The starting design is an antibody Fv set against a YqcC-like domain-containing protein from Gammaproteobacteria.

Starting design: VH: QVQLQQWGAGLLKPSETLSLTCAVYGGSVSKDSWSWIRQPPGKGLEWIGEIDNERTTNYNPSLKSRVTISVDTSKNQFSLKLSSVTAADTAVYYCARGVYGVEEWGLNNWGQGTLVTVSS VL: DVVMTQSPLSLPVTPGEPASISCRSSQSLKFTEFDNYLDWYLQKPGQSPQLLIYLASQRASGVPDRFSGSGSGTDFTLKISRVEAEDVGVYYCMQSLHYPYTFGQGTKVEIK

Target: MTKRTQLAGLLDDLQTELDQQGLWESMPPAPSAFDSQTPFFADTMAFTQWLQWVFIARFRAILDAQHPLPGQCDVAPMAEEALKEMDQETTQIIALLKQFDDHF

In silico complex, binder last:
Amino acid sequence: MTKRTQLAGLLDDLQTELDQQGLWESMPPAPSAFDSQTPFFADTMAFTQWLQWVFIARFRAILDAQHPLPGQCDVAPMAEEALKEMDQETTQIIALLKQFDDHF
Amino acid sequence: QVQLQQWGAGLLKPSETLSLTCAVYGGSVSKDSWSWIRQPPGKGLEWIGEIDNERTTNYNPSLKSRVTISVDTSKNQFSLKLSSVTAADTAVYYCARGVYGVEEWGLNNWGQGTLVTVSS
Amino acid sequence: DVVMTQSPLSLPVTPGEPASISCRSSQSLKFTEFDNYLDWYLQKPGQSPQLLIYLASQRASGVPDRFSGSGSGTDFTLKISRVEAEDVGVYYCMQSLHYPYTFGQGTKVEIK
């Protein structure tokens, strides 16, 4: 399988895991939340919202348009910090993000 | 932090091949996307093309048959060749680093520019 | 090719006053509900272009907060809340969704 096919599969697995944990939303944050200037939009949305509405959406756009992949991606450390005190089981989300980061 | 320095011959005759090199400092040419952009004197910017970290090239269709962008990983450089130049190819040529991720996007780092003049 | 159209093409300004530059694309730059692949660059006199705003609204590192971007779909705006003398130069919008990537014609901002 190509790197891009593997990344697409990881994005699908990440969506499935967010949904299974009750973290996948049907309604987006307000449009103004996406104008945040703070890393990971931490002042306007939760990290799992950022994963759904920013991270997954943008990487799917990159892959669908066959745009160049970035030279680095290091989201798993932020996920470990942001998710460490959640009630939900976050181990698989973090594991998927580590696998995603490893392609970069 | 990433810095780009470019060089190449600045005066060409019609039908010659334009050849420019861009060295990457503070980063790796094996990462990201690497682009060339040109600007005729007193005019706007035109995207020439790019080469990504998978060696896939994308060229502006207006130039496609004449353009080659390549990478030399041993020297941490990338280059532009534009064949069969005419006076219409007179421009300042820029190399640039393209980042297309989630926390960064766009042509983040640009070389200093090289004026290439094609004589009549 | 996606045509990017800027207005105005020339913008004389007085320091301390606001400025606004419009950019329109011939195709939607909206890929998802919230992502718009529109960037803004400033080329100061005698310099290479520098990134100001990416993805319509995100300020690049080191860009003062007097610069802001907004818009969606086909209509985008760059605003400078209080113009300073160092803001003179040519502003370009660029779309990065559809190959080939294309720039607007540029808006020359100068002190009057």

Binder residues carry H: (heavy chain) or L: (light chain), target residues have no prefix, and numbering is sequential along each chain. All structures and outcomes here come from computation and have not been checked by experiment.

The heavy chain lies along the target loop around Pro68 and Gly71, pairs H:Asp52 and H:Glu54 with Arg4, and sets H:Val102 against Trp50, Phe55 and Phe59. The light chain pairs L:Asp35 with Arg58 and follows the loop from Asp35 to Phe41. Each step modifies the best design so far and is kept only if predicted binding is stronger.

Step 1. L:Gln58 hydrogen-bonds to the Ser36 backbone and rests on Phe41. What does L:Q58R do?

Prediction: The substitution is predicted to be neutral. Arginine makes the same contacts, and its charge appears to add nothing.

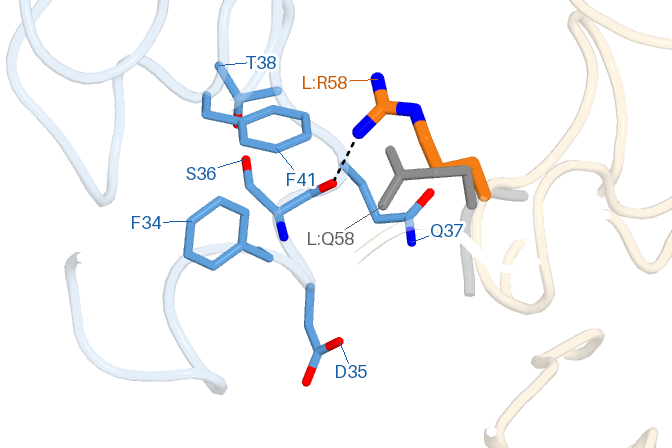
L:Q58R near Ser36 and Phe41, with the old side chain gray, the new one orange and target residues blue. Throughout, dashed lines are the polar contacts of just the one model drawn; the text goes by what most predictions agree on, which may be fewer bonds.

Step 2. H:Tyr100 leans on Pro68, while L:Tyr99 grazes Gln66, His67 and Pro68. How does H:Y100F + L:Y99N fare?

Prediction: Predicted binding is about the same. H:Phe100 still meets Pro68 and L:Asn99 makes no lasting contact, suggesting that neither the heavy-chain hydroxyl nor the light-chain ring contributes much.

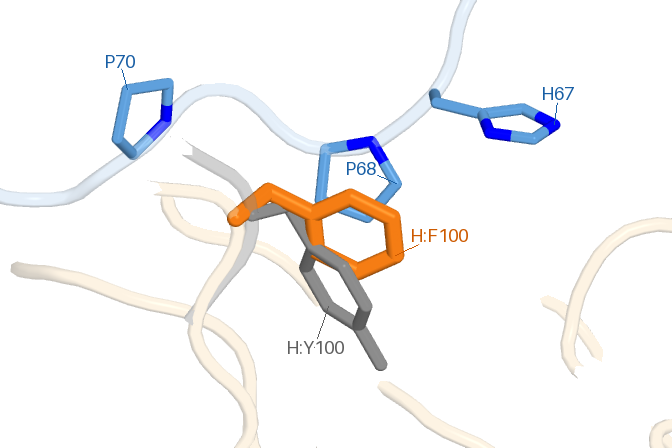
H:Y100F beside His67, Pro68 and Pro70.

Step 3. H:Lys31 lies against Gly71, and L:Leu55 just reaches Arg58. What follows from H:K31Y + L:L55Q?

Prediction: The pair is expected to hurt. H:Tyr31 stays on Gly71 and L:Gln55 gains a hydrogen bond to Arg58, so the contacts do not explain the loss.

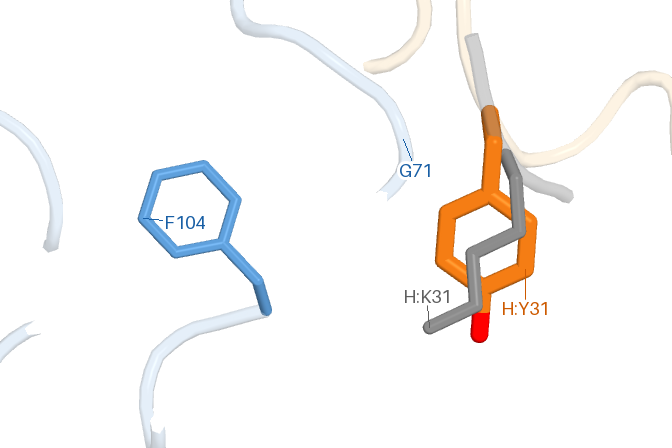
H:K31Y with Gly71 and Phe104.

Step 4. L:Phe31 touches Ala61, and L:Gln58 holds Ser36 and Phe41. What about L:F31L + L:Q58K?

Prediction: Little change in binding is expected. Both new residues keep those contacts, and L:Lys58 adds a hydrogen bond to the Phe34 backbone. The heavy chain gains some packing, but L:Ser57 loses its bond to Asp35, so the changes may cancel.

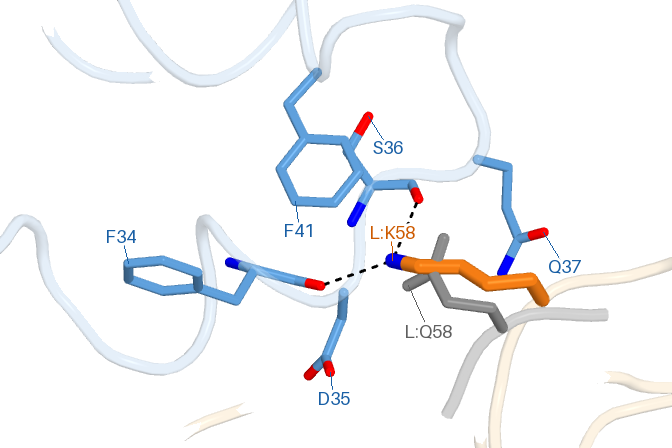
L:Q58K among Phe34, Ser36 and Phe41.

Step 5. L:Glu33 only brushes Pro28. Does reversing its charge with L:E33R matter?

Prediction: The reversal is predicted to be neutral. Arginine settles against Pro28, but neither side chain forms a salt bridge, which may be why charge matters little here.

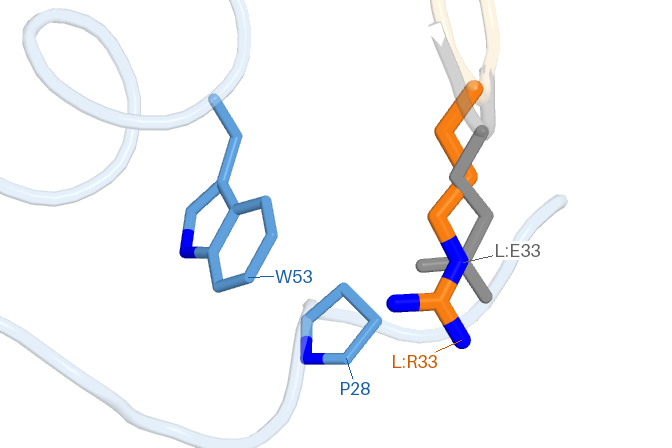
L:E33R near Pro28 and Trp53.

Step 6. H:Asn53 skims Lys3 and the stretch from Leu69 to Gly71. What is the effect of H:N53E?

Prediction: Predicted binding is weaker. Glutamate forms a salt bridge with Arg4, touches Leu69 and hydrogen-bonds to its backbone, all of which looks favorable. One possible cost is crowding another acid between H:Asp52 and H:Glu54.

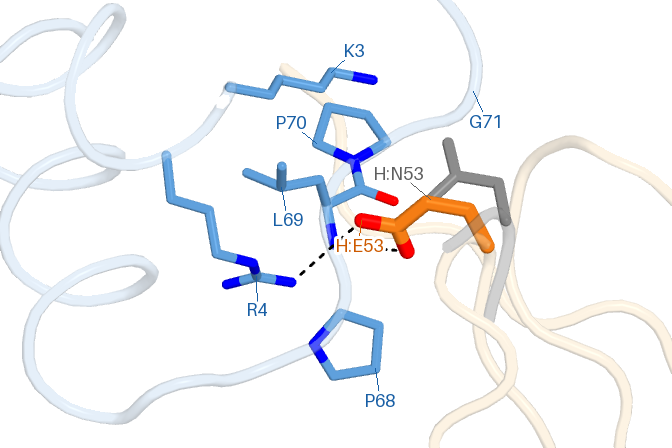
H:N53E with Lys3, Arg4 and Leu69.

Step 7. H:Glu54 forms a salt bridge with Arg4. How does H:E54W compare?

Prediction: It is predicted to be deleterious. Tryptophan lies against Lys3 and Leu69, but this packing probably cannot replace the lost charge pair.

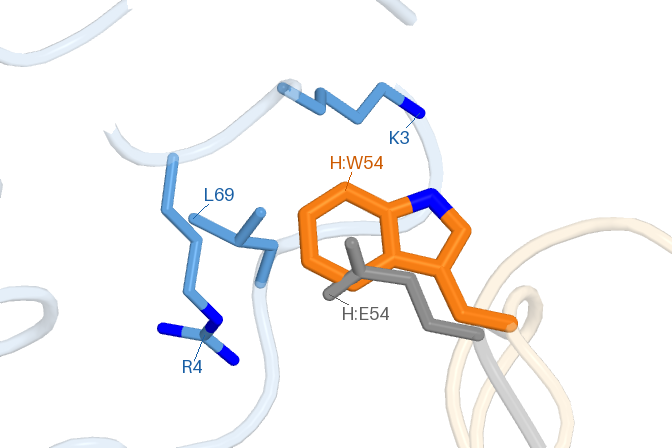
H:E54W beside Lys3, Arg4 and Leu69.

Step 8. In CDR-H3, H:Trp105 rests on the helix residue Ile62, and H:Asn108 has no stable target contact. What does H:W105F + H:N108D do?

Prediction: The pair is predicted to strengthen binding and is carried forward. Neither new residue contacts the target consistently at this stage, leaving the gain unexplained. A smaller ring might let the loop settle better, but either substitution could be responsible.

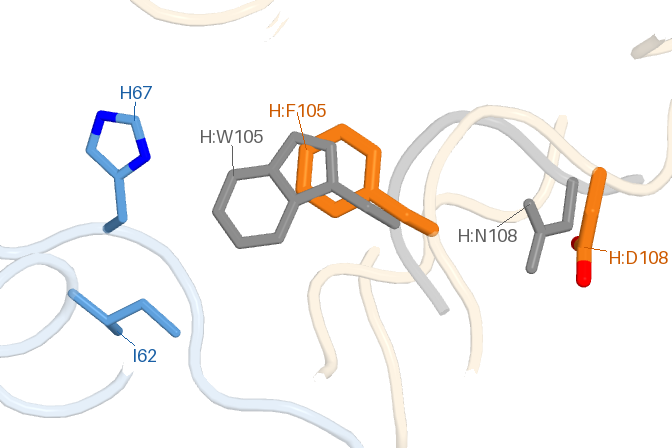
H:W105F + H:N108D with Ile62 and His67.

Step 9. In CDR-L2, L:Ser57 hydrogen-bonds to Asp35 and, through its own backbone, to Gln37. What happens with L:S57K?

Prediction: The substitution is expected to help and is kept. Lysine forms a salt bridge with Asp35 while preserving the bond to Gln37. Complementing this acidic loop residue is the likely benefit, although new contacts elsewhere, including a bond from H:Glu103 to the Phe40 backbone, may contribute.

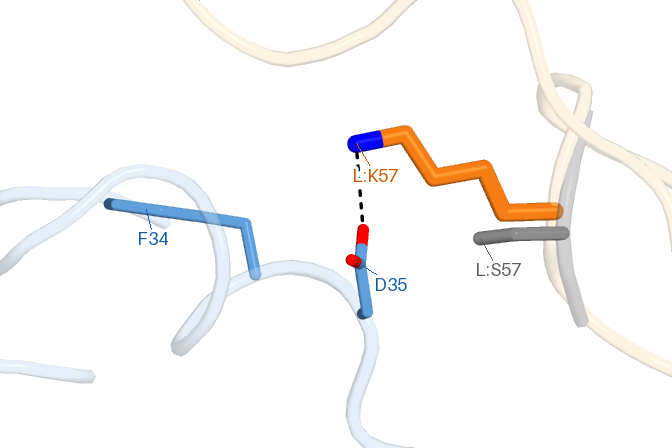
L:S57K next to Phe34 and Asp35.

Step 10. H:Asp52 now rests on Pro68, and the L:Leu97 backbone bonds to His67. How does H:D52L + L:L97Q fare?

Prediction: Together they are predicted to weaken binding. H:Leu52 retains Pro68, but L:Gln97 loses the His67 bond. Contacts that have formed along the way, H:Asn53 with Leu69 and H:Phe105 with Arg58, also disappear, suggesting a wider loosening.

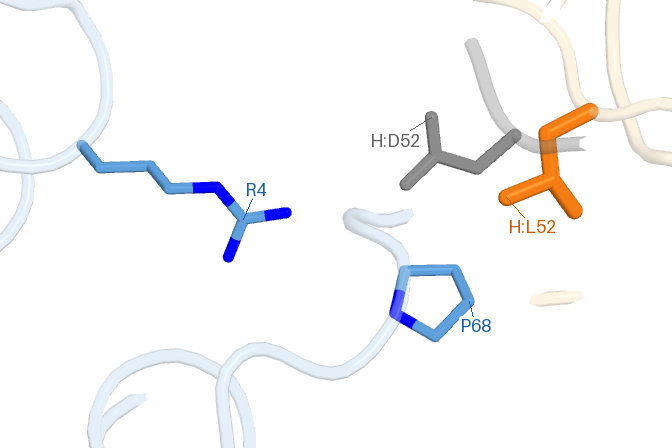
H:D52L with Arg4 and Pro68.

Step 11. H:Gly101 makes only glancing contact with Pro70. What does H:G101H bring?

Prediction: Predicted binding is weaker. Histidine touches and hydrogen-bonds to Gln72, but H:Phe105 leaves Arg58. A bulky ring here may displace the rest of CDR-H3.

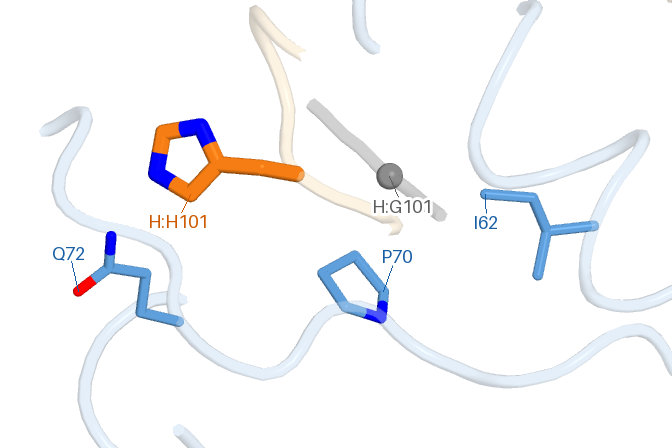
H:G101H among Ile62, Pro70 and Gln72.

Step 12. H:Ser33 sits against Pro68, and H:Gly101 still grazes Pro70. What about H:S33A + H:G101S?

Prediction: The pair is predicted to be beneficial and joins the best design so far. Both new residues touch the target only lightly, but their neighbors form backbone-to-backbone hydrogen bonds, H:Val99 with Gly71 and H:Tyr100 with Gln72. Some contacts go, including H:Tyr100 on Pro68. Small side chains may allow the loops to align, though neither substitution can be credited alone.

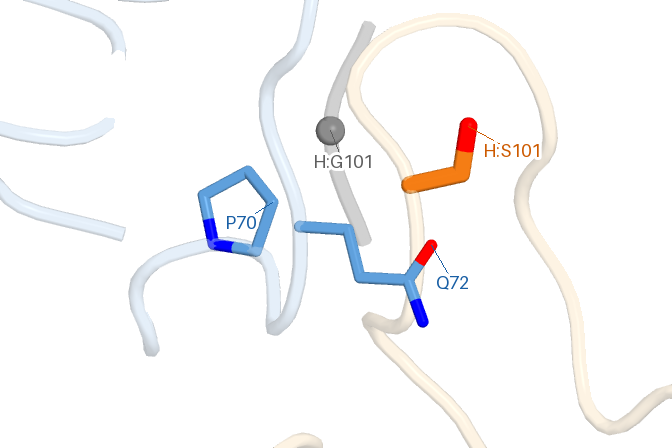
H:G101S near Pro70 and Gln72, with the old binder overlaid on the new pose.

Step 13. H:Glu54 pairs with Arg4, while L:Phe34 nestles against the target's Pro28 and Phe34. What follows from H:E54Y + L:F34I?

Prediction: Predicted binding is far weaker. H:Tyr54 trades the salt bridge for a hydrogen bond to Lys3 and packing against Lys3 and Leu69. L:Ile34 keeps Phe34 but exchanges Pro28 for Val54. Losing Arg4 probably costs, as in step 7, and the missing light-chain ring or reduced heavy-chain contact with Pro68 may compound it.

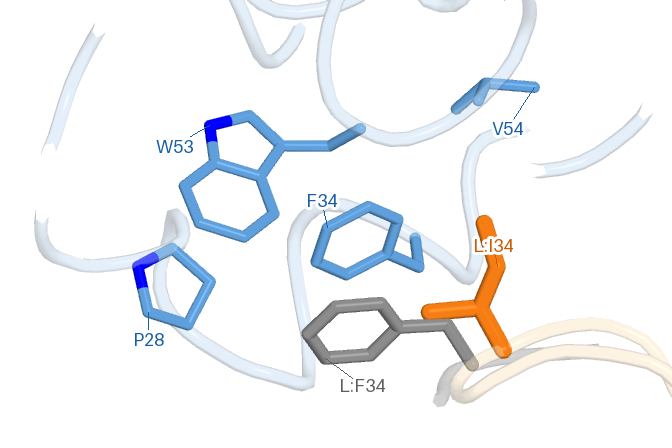
L:F34I among Pro28, Phe34, Trp53 and Val54.

Step 14. H:Val99 touches Pro68 and pairs backbones with Gly71, while L:Tyr99 brushes His67 and Pro68. What does H:V99F + L:Y99V do?

Prediction: The combination is predicted to be neutral. H:Phe99 keeps both interactions, and L:Val99 has no persistent contact. The Gly71 bond uses only main-chain atoms, which may explain the tolerance.

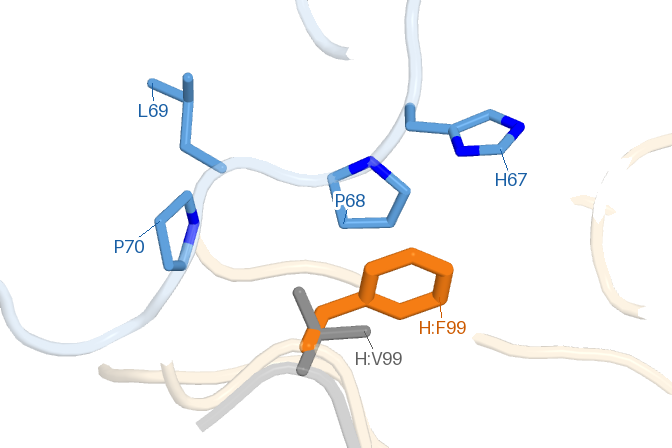
H:V99F beside the loop from His67 to Pro70.

Step 15. H:Tyr100 pairs backbones with Gln72, and H:Ser101 lightly touches Pro70 through Gln72. How does H:Y100F + H:S101D compare?

Prediction: Binding is expected to stay about the same. Both new residues only skim the loop and the Gln72 bond is lost, while L:Tyr99 moves onto His67. That bond seems either dispensable or compensated.

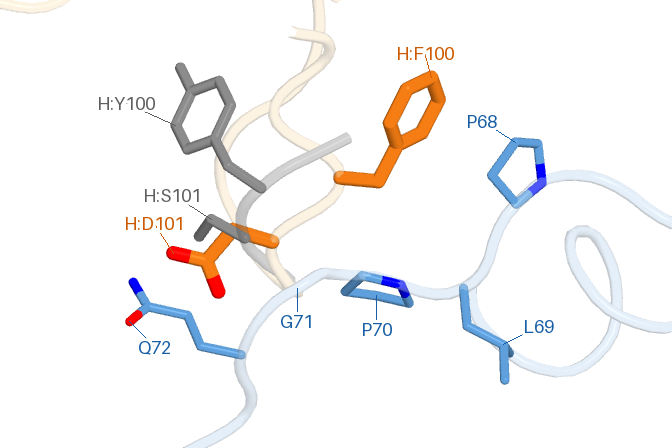
H:Y100F + H:S101D along the loop from Pro68 to Gln72.

Step 16. L:Leu55 scarcely meets Arg58, while L:Arg59 lies against Gln37 and bonds to it through its own backbone. What is the effect of L:L55E + L:R59K?

Prediction: The pair is expected to hurt. L:Glu55 gains a salt bridge with Arg58, and L:Lys59 keeps the backbone bond but loses the packing. L:Thr32 also leaves Arg58, and H:Glu103 loses its Phe40 bond. As in step 3, a polar replacement for L:Leu55 may cost more in desolvation than it returns, but neither step isolates it.

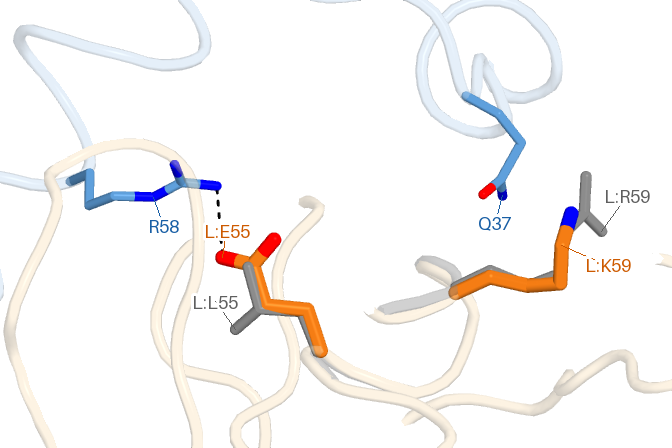
L:L55E + L:R59K with Gln37 and Arg58.

The best design overall comes from step 12 and carries H:S33A + H:G101S + H:W105F + H:N108D + L:S57K. Its interface is confidently modelled, and its predicted binding is far stronger than the starting design's.

Final design: VH: QVQLQQWGAGLLKPSETLSLTCAVYGGSVSKDAWSWIRQPPGKGLEWIGEIDNERTTNYNPSLKSRVTISVDTSKNQFSLKLSSVTAADTAVYYCARGVYSVEEFGLDNWGQGTLVTVSS VL: DVVMTQSPLSLPVTPGEPASISCRSSQSLKFTEFDNYLDWYLQKPGQSPQLLIYLAKQRASGVPDRFSGSGSGTDFTLKISRVEAEDVGVYYCMQSLHYPYTFGQGTKVEIK

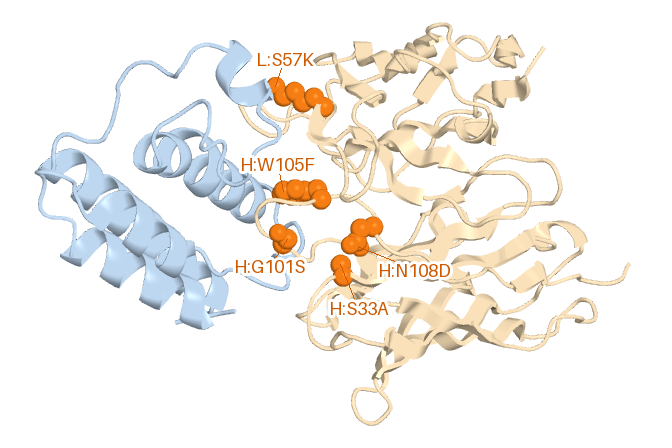
The final complex, with the target pale blue, the binder pale orange and side chains that differ from the start as orange spheres.

Against this target, the predictions favor specific charge pairs: an acid at H:54 for Arg4 and lysine at L:57 for Asp35. L:Asp35 on Arg58, H:Val102 against Phe59, Pro70 and Cys73, and H:Glu103 at Phe40 also carry the modelled interface, although no step varies them. Along the loop from Pro68 to Gln72, they favor backbone pairing, with alanine at H:33 and a small residue at H:101. H:Phe105 and H:Asp108 are favored as a pair.

There is latitude at L:33, L:58, L:99, H:99 and H:100. The predictions argue against aromatics at H:54, glutamate at H:53 and histidine at H:101 and, less certainly, against replacing L:Phe34 or making L:Leu55 polar. An added hydrogen bond or salt bridge is not by itself a sign of stronger predicted binding.